The target was the antirestriction protein from Photobacterium.

Target sequence: MITELIVPENERCTFYPSISPRFIHIEAYCYHLASKYVDGYNGGYWEFVELHKDSSSGVVGRYASLVTNGTVRLVNPMNYSDVTLSSSAAGIALFMMLYSDYANILHKSKPDECEYFSKLYFQLKDYACEHHESDKIFAFLD

Starting minibinder sequence: GDEPKLFPVYKYGDHLVVLFRNDEEVEIYLIGEDKPYIVPRKEGESDFELLARLSKKVIELLNR

This is the structural model for those sequences.
């Protein structure tokens, strides 16, 4: 029902702007979260993913995933989680956190934007709930 | 955006935004304009804090 489409190389410049006018800060914040939570992060190539649903005319989720030769280890000292995930699952986890953080930051000053980022969060949460690595994604986010 | 290019490129609607960074400032180029908009770095400011101010400036420019 929901399919993943990889953003083609020639359209990569549209990925972050398609999320929000805050695209510069959002991209930087993605790297900030990776530096904080991805064990051994030292940069790398990020694949951009759009989620599409047959019953919807538009994109129903967006996340970026750090391309690796294998897995990604997410370590969150705040909740003591330490999970090893596919690149895709790690990207979903990081972007759920990203969207949640923006909703929380904007809650008082920009309530319409808060609602928007909450919507983005719940779009990914719906997908994450059906993911075969769901338990690890939610362990990281708890 | 995170490949060896020294400057990211973004397409937002009909706008193409290119950023150049150095130790003193960030320069914002909008395609079709011959001069950049300058955002100077502040003493003690982290890159993340600079990018927040930069993002605000870009939003202002895109809404002109």
């Amino acid at each position: 029902m929901i399919t993943e489409l990889i953003v083609p190389e020639n359209e990569r410049c549209t990925f972050y702007p398609s999320i929000s006018p805050r695209f510069i800060h959002i991209e930087a914040y993605c790297y900030h979260l990776a530096s904080k939570y991805v064990d051994g992060y030292n940069g790398g190539y990020w694949e951009f993913v759009e989620l599409h649903k047959d019953s919807s005319s538009g994109v129903v989720g967006r996340y970026a995933s750090l391309v690796t030769n294998g897995t990604v280890r997410l370590v969150n000292p705040m909740n003591y989680s330490d999970v090893t995930l596919s690149s895709s699952a790690a990207g979903i986890a990081l972007f759920m956190m990203l969207y949640s953080d923006y909703a929380n930051i904007l809650h008082k000053s920009k309530p319409d934007e808060c609602e928007y980022f909450s919507k983005l969060y719940f779009q990914l949460k719906d997908y994450a709930c059906e993911h075969h690595e769901s338990d690890k994604i939610f362990a990281f986010l708890d | 955006g995170d490949e060896p290019k020294l400057f990211p490129v973004y397409k937002y609607g009909d706008h193409l935004v290119v950023l150049f960074r150095n130790d003193e400032e960030v320069e914002i180029y909008l395609i079709g304009e011959d001069k950049p908009y300058i955002v100077p770095r502040k003493e003690g400011e982290s890159d993340f804090e600079l990018l927040a101010r930069l993002s605000k400036k870009v939003i202002e420019l895109l809404n002109r």

All structures and outcomes below were computed, and none was tested experimentally.

## Mutant 1

The binder received threonine in place of Ala52 and methionine in place of Ser55. Both original residues lay in its helix, where Ser55 rested against target His25 and Ala52 grazed it. The predicted effect was a much looser hold on the target, so the starting design remained the incumbent. The mutant could not be placed reliably, possibly because one or both larger side chains crowded His25.

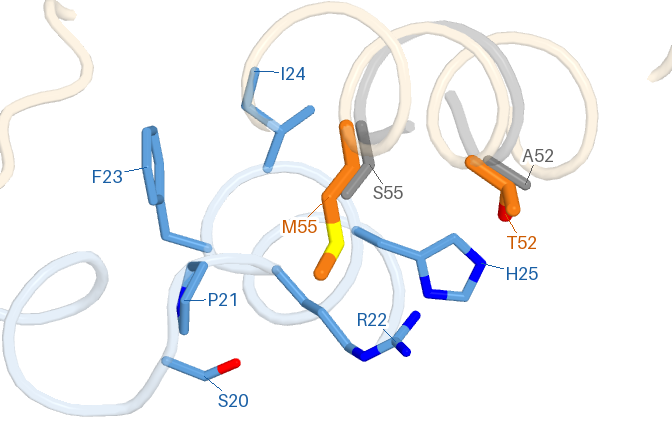
Thr52 and Met55 on the earlier design's pose beside target residues Ser20 to His25, with old side chains gray, new ones orange and target residues blue. Only one of the repeated predictions is pictured each time, with dashes for its possible hydrogen bonds; the text counts only contacts that most of the models share.

## Mutant 2

Isoleucine replaced Val17 in the binder's second strand, and aspartate replaced Lys56 in its helix. Neither original residue touched the target consistently. The target was predicted to find this mutant a far tighter partner, and it became the incumbent. Ile17 brushed target Phe23, while Asp56 made no steady contact. Extra nonpolar bulk near Phe23 may have helped, but so light a touch hardly explained the gain, and the substitutions were not separated.

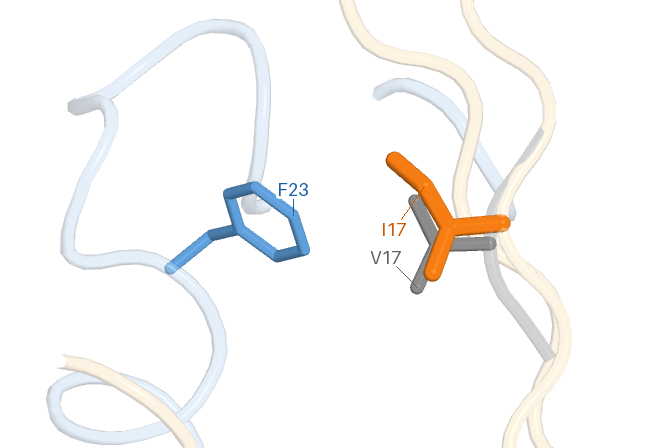
Isoleucine in place of Val17, with target Phe23.

## Mutant 3

This binder carried lysine in place of Asp2, a loop residue that lay against target Tyr45, and glutamate in place of Ala52, which skimmed target His25. Predicted binding was diminished, and neither substitution was kept. Lys2 had no stable partner, whereas Glu52 pressed against His25. The lost loop contact or the larger, charged residue at position 52 could have been responsible.

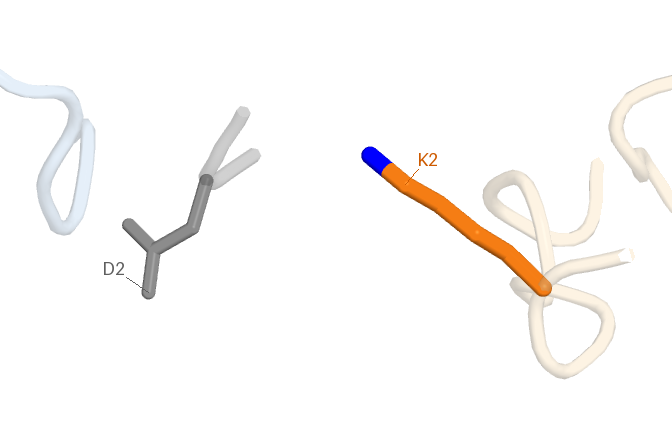
Lysine in place of Asp2, with the old binder laid onto the new pose and no target residue near enough to draw.

## Mutant 4

In the binder's first strand, asparagine replaced Lys11 and phenylalanine replaced Tyr12. Lys11 had touched target Thr14 and shared a backbone-to-backbone hydrogen bond with Cys13, while Tyr12 had covered target Pro17, Pro21 and Phe23. Relative to the incumbent, the pair was predicted to disfavor complex formation strongly, and it was discarded. No dependable binding arrangement emerged. The earlier contacts did not explain this, since both the backbone groups and the aromatic ring remained available.

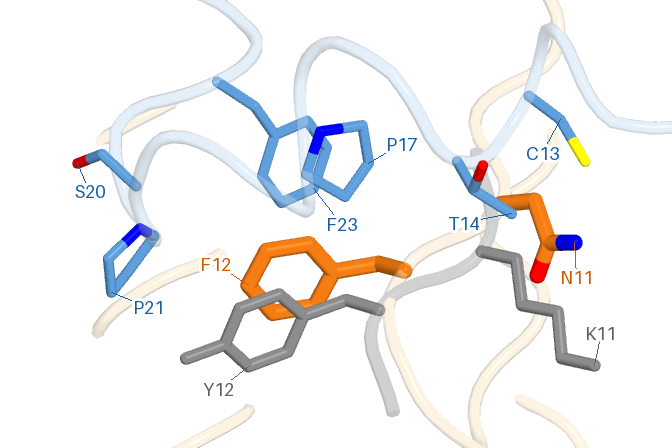
Asn11 and Phe12 on the earlier pose, with target Cys13, Thr14, Pro17, Pro21 and Phe23.

## Mutant 5

The sole substitution was histidine in place of binder Ile17, which lightly touched target Phe23. The modelled hold on the target became far looser, so isoleucine stayed. The binder's position was uncertain, but a polar ring probably suited the surroundings of Phe23, or the binder's own packing, less well than an aliphatic side chain.

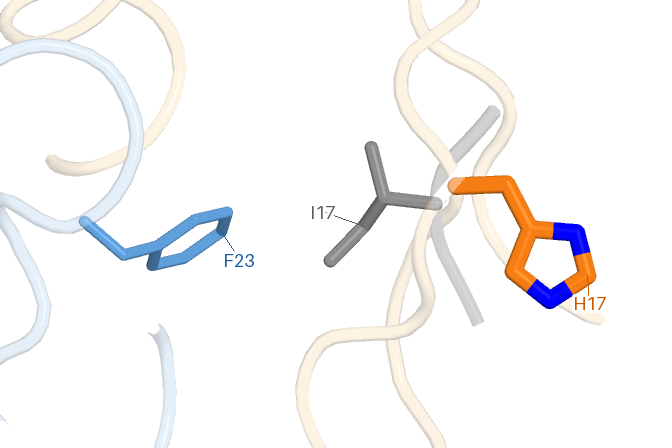
Histidine in place of Ile17 on the earlier pose, with target Phe23.

## Mutant 6

The binder received phenylalanine in place of Tyr10 and methionine in place of Ile17, both neighbors of target Phe23. From the first strand, Tyr10 had also contacted target Pro17 and Ile24 and hydrogen-bonded to Glu27. The mutant was predicted to be a much looser partner and was set aside. It had no well-defined placement. Losing the hydroxyl available to Glu27 was a plausible cause, although methionine may have contributed.

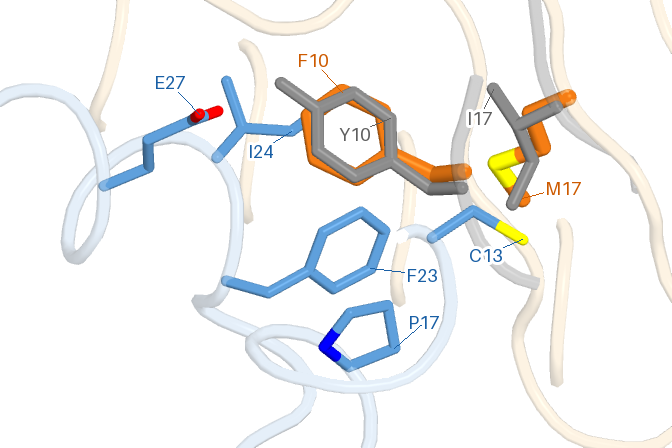
Phe10 and Met17, with target Cys13, Pro17, Phe23, Ile24 and Glu27.

## Mutant 7

Arginine replaced Leu54, a binder helix residue that leaned on target Ile24. Computed binding was greatly diminished, and the incumbent stood. Arg54 made no lasting contact, and binder Tyr10, Phe48 and Ser55 parted from target Ile24, Ala28 and His25, respectively. A long, charged side chain in this hydrophobic patch probably unsettled the wider interface.

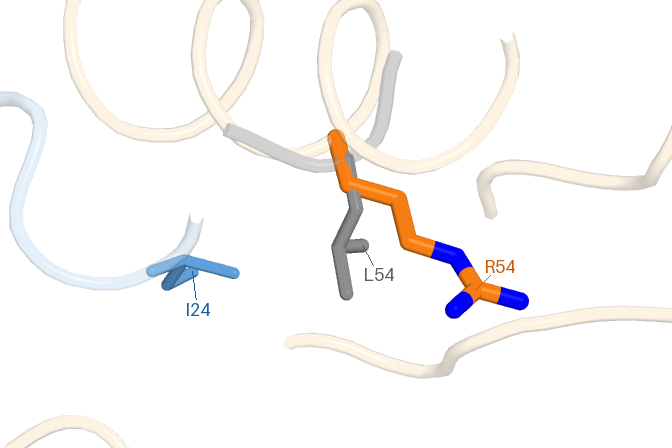
Arginine in place of Leu54, with target Ile24.

## Mutant 8

The binder's helix took glutamine in place of Ser55, which contacted target His25, and phenylalanine in place of Leu62, which just reached target Phe23. In the prediction, the pair strongly disfavored complex formation, and it was dropped. Gln55 hydrogen-bonded to the target backbone at Pro21, Phe23, Ile24 and His25. However, Phe62 had no steady contact, binder Val58 left target Phe23, and binder Ile59 left target Pro21 and Arg22. The new bonds may have come at the cost of packing further along the helix.

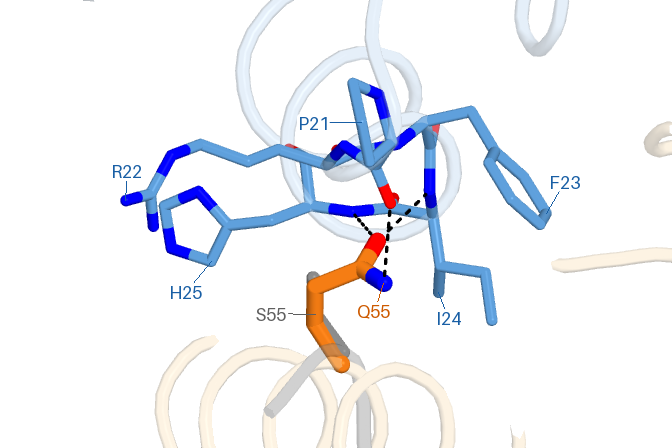
Glutamine in place of Ser55, with target residues Pro21 to His25.

## Mutant 9

Arginine replaced Pro8, a residue of the binder's first strand with no regular target contact. The predicted hold on the target became far tighter, and this mutant became the incumbent. Arg8 lay along target Glu27 and formed a salt bridge with it, although binder Val58 lost touch with target Phe23. The new pairing of opposite charges was the likely source of the gain.

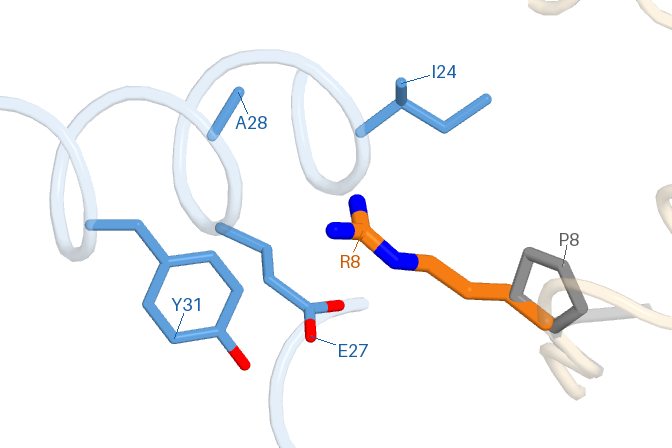
Arginine in place of Pro8, with target Ile24, Glu27, Ala28 and Tyr31.

## Mutant 10

This binder had leucine in place of Ile17, which grazed target Phe23, and lysine in place of Leu51, a helix residue resting on target Ala28. The target was expected to find it an essentially unchanged partner, and it was not adopted. Leu17 still grazed Phe23, and Lys51 met target Ile24 and Ala28, perhaps using its hydrocarbon stem much like leucine. Binder Val58 regained Phe23, while Arg8 lost its packing against target Glu27.

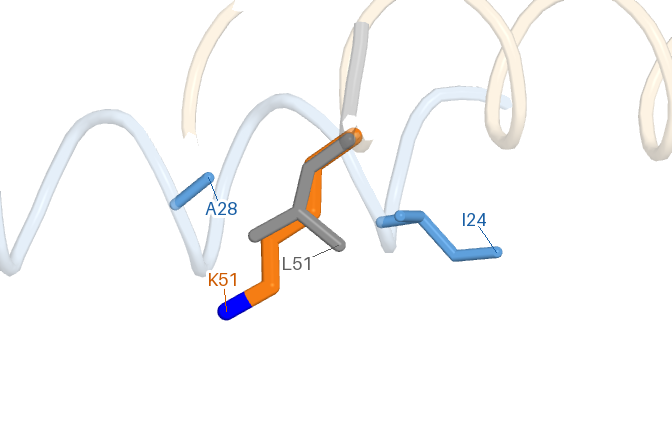
Lysine in place of Leu51, with target Ile24 and Ala28.

## Mutant 11

Leucine replaced Phe48, which sat in the binder's helix against the target's helical residues Ala28, Tyr29 and His32. Predicted binding was roughly preserved, and the incumbent was retained. Leu48 kept the same partners, and binder Ala52 settled against target His25. An aromatic ring therefore appeared unnecessary here.

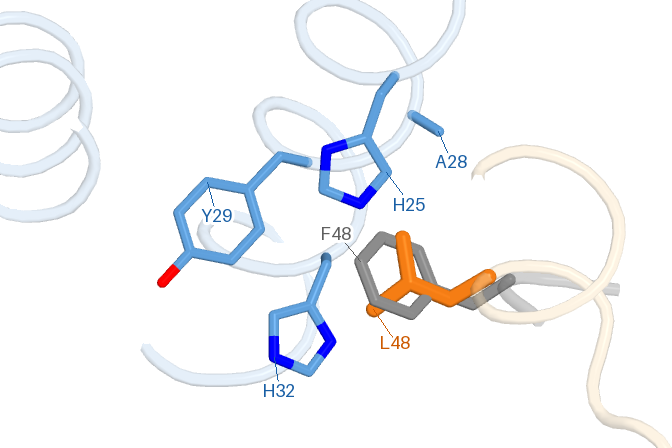
Leucine in place of Phe48, with target His25, Ala28, Tyr29 and His32.

## Mutant 12

The binder received glycine in place of Arg8 and serine in place of Tyr10. Both original residues engaged target Glu27, and Tyr10 also met Pro17, Phe23 and Ile24. Relative to the incumbent, modelled complex formation was heavily disfavored, and both substitutions were rejected. No trustworthy complex was obtained. The small residues presumably could not replace the salt bridge or the ring's packing, though their separate effects were unresolved.

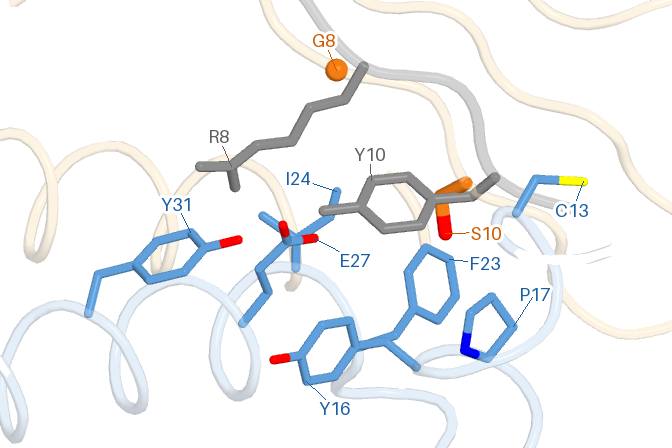
Gly8 and Ser10 on the earlier pose, with target residues including Pro17, Phe23, Ile24 and Glu27.

## Mutant 13

In the binder's helix, tyrosine replaced Leu51, which touched target Ala28, and valine replaced Ser55, which touched target Ile24 and His25. The predicted hold was looser, and the incumbent stayed. Tyr51 spread over Ile24, His25 and Ala28, while Val55 met target Arg22 instead. Binder Val58, Ile59 and Leu62 lost target Ile24, Arg22 and Phe23, respectively, suggesting that added bulk displaced the end of the helix.

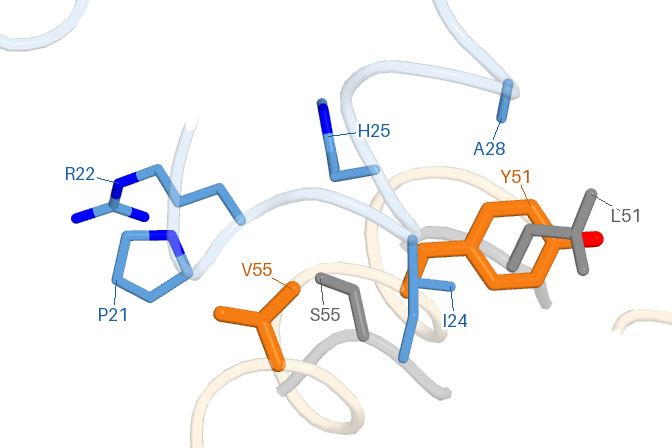
Tyr51 and Val55, with target Pro21, Arg22, Ile24, His25 and Ala28.

## Mutant 14

Lysine replaced Ile31, a binder loop residue with no persistent target contact. The mutant was predicted to be about as tight a partner as the incumbent and was not carried forward. Lys31 also stayed off the interface, which probably explained the lack of effect.

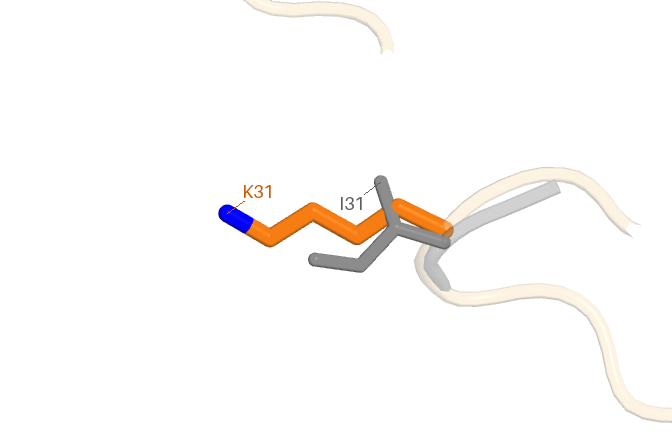
Lysine in place of Ile31, with no target residue near enough to draw.

## Mutant 15

The binder carried leucine in place of Phe48, which contacted target Ala28, Tyr29 and His32, and valine in place of Leu54, which contacted target Ile24. Predicted binding was enhanced, and this mutant became the incumbent. Both positions kept their partners, while binder Ala52 gained target His25 and Leu62 lost target Phe23. Because Leu48 alone had been neutral, the gain likely came from Val54 or from the combination. The shorter side chain may have let the helix sit more snugly.

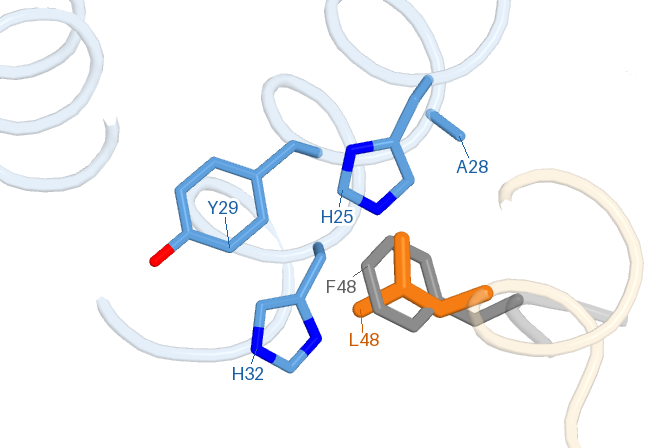
Leucine in place of Phe48, with target His25, Ala28, Tyr29 and His32.

## Mutant 16

Valine replaced binder Tyr12, whose ring lay on target Pro17, Pro21 and Phe23. In the prediction, complex formation seemed largely unaffected, and tyrosine was kept. Val12 still reached Pro17 and Phe23, suggesting that the ring and its contact with Pro21 were dispensable.

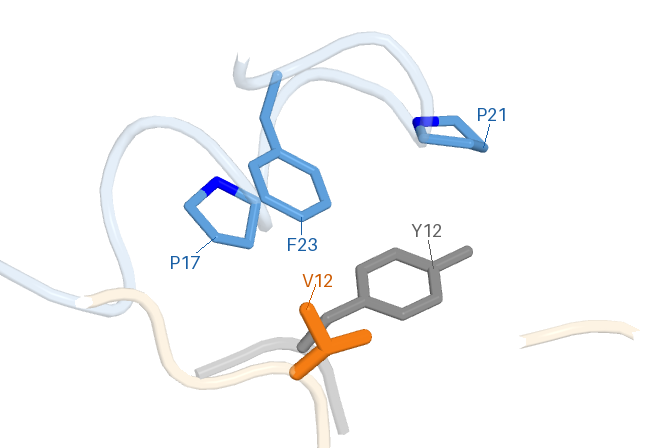
Valine in place of Tyr12, with target Pro17, Pro21 and Phe23.

## Overall result

Mutant 15 was the best design, with far better predicted binding than the starting sequence. It carried the substituted residues Arg8, Ile17, Leu48, Val54 and Asp56, and its interface was modelled with confidence.

Final sequence: GDEPKLFRVYKYGDHLIVLFRNDEEVEIYLIGEDKPYIVPRKEGESDLELLARVSDKVIELLNR

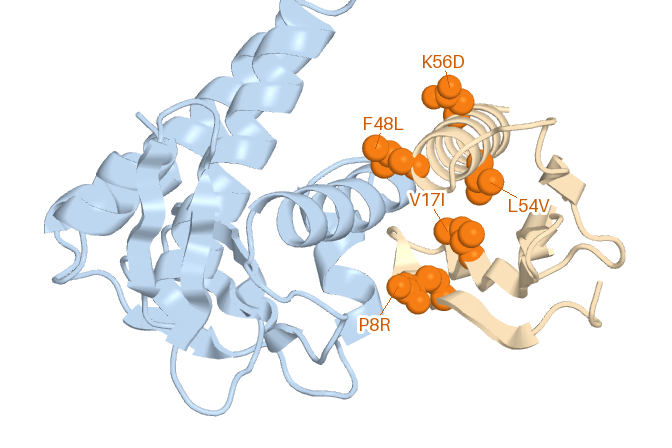
The final complex, with the target pale blue, the binder pale orange and side chains that differ from the start as orange spheres.

The predictions favored a binder that covered the target's nonpolar Pro17, Phe23, Ile24 and Ala28 while pairing with Glu27. On the binder's strands, this meant arginine at 8 for the salt bridge, tyrosine at 10 for packing and hydrogen bonding, and a backbone hydrogen bond from 11 to target Cys13. Tyrosine or valine served at 12 and a branched aliphatic residue at 17, while Leu19, never varied, lay against target Ile24.

On the binder's helix, the predictions favored leucine or phenylalanine at 48, a side chain with a hydrocarbon stretch at 51, and a compact hydrophobic residue at 54. Small residues appeared preferable at 52 and 55, with Val58 and Ile59 completing the packing. The clearest things to avoid were histidine at 17 and arginine at 54. Paired substitutions also argued, less directly, against replacing Tyr10 or Lys11 and against enlarging positions 52 and 55 beside target His25.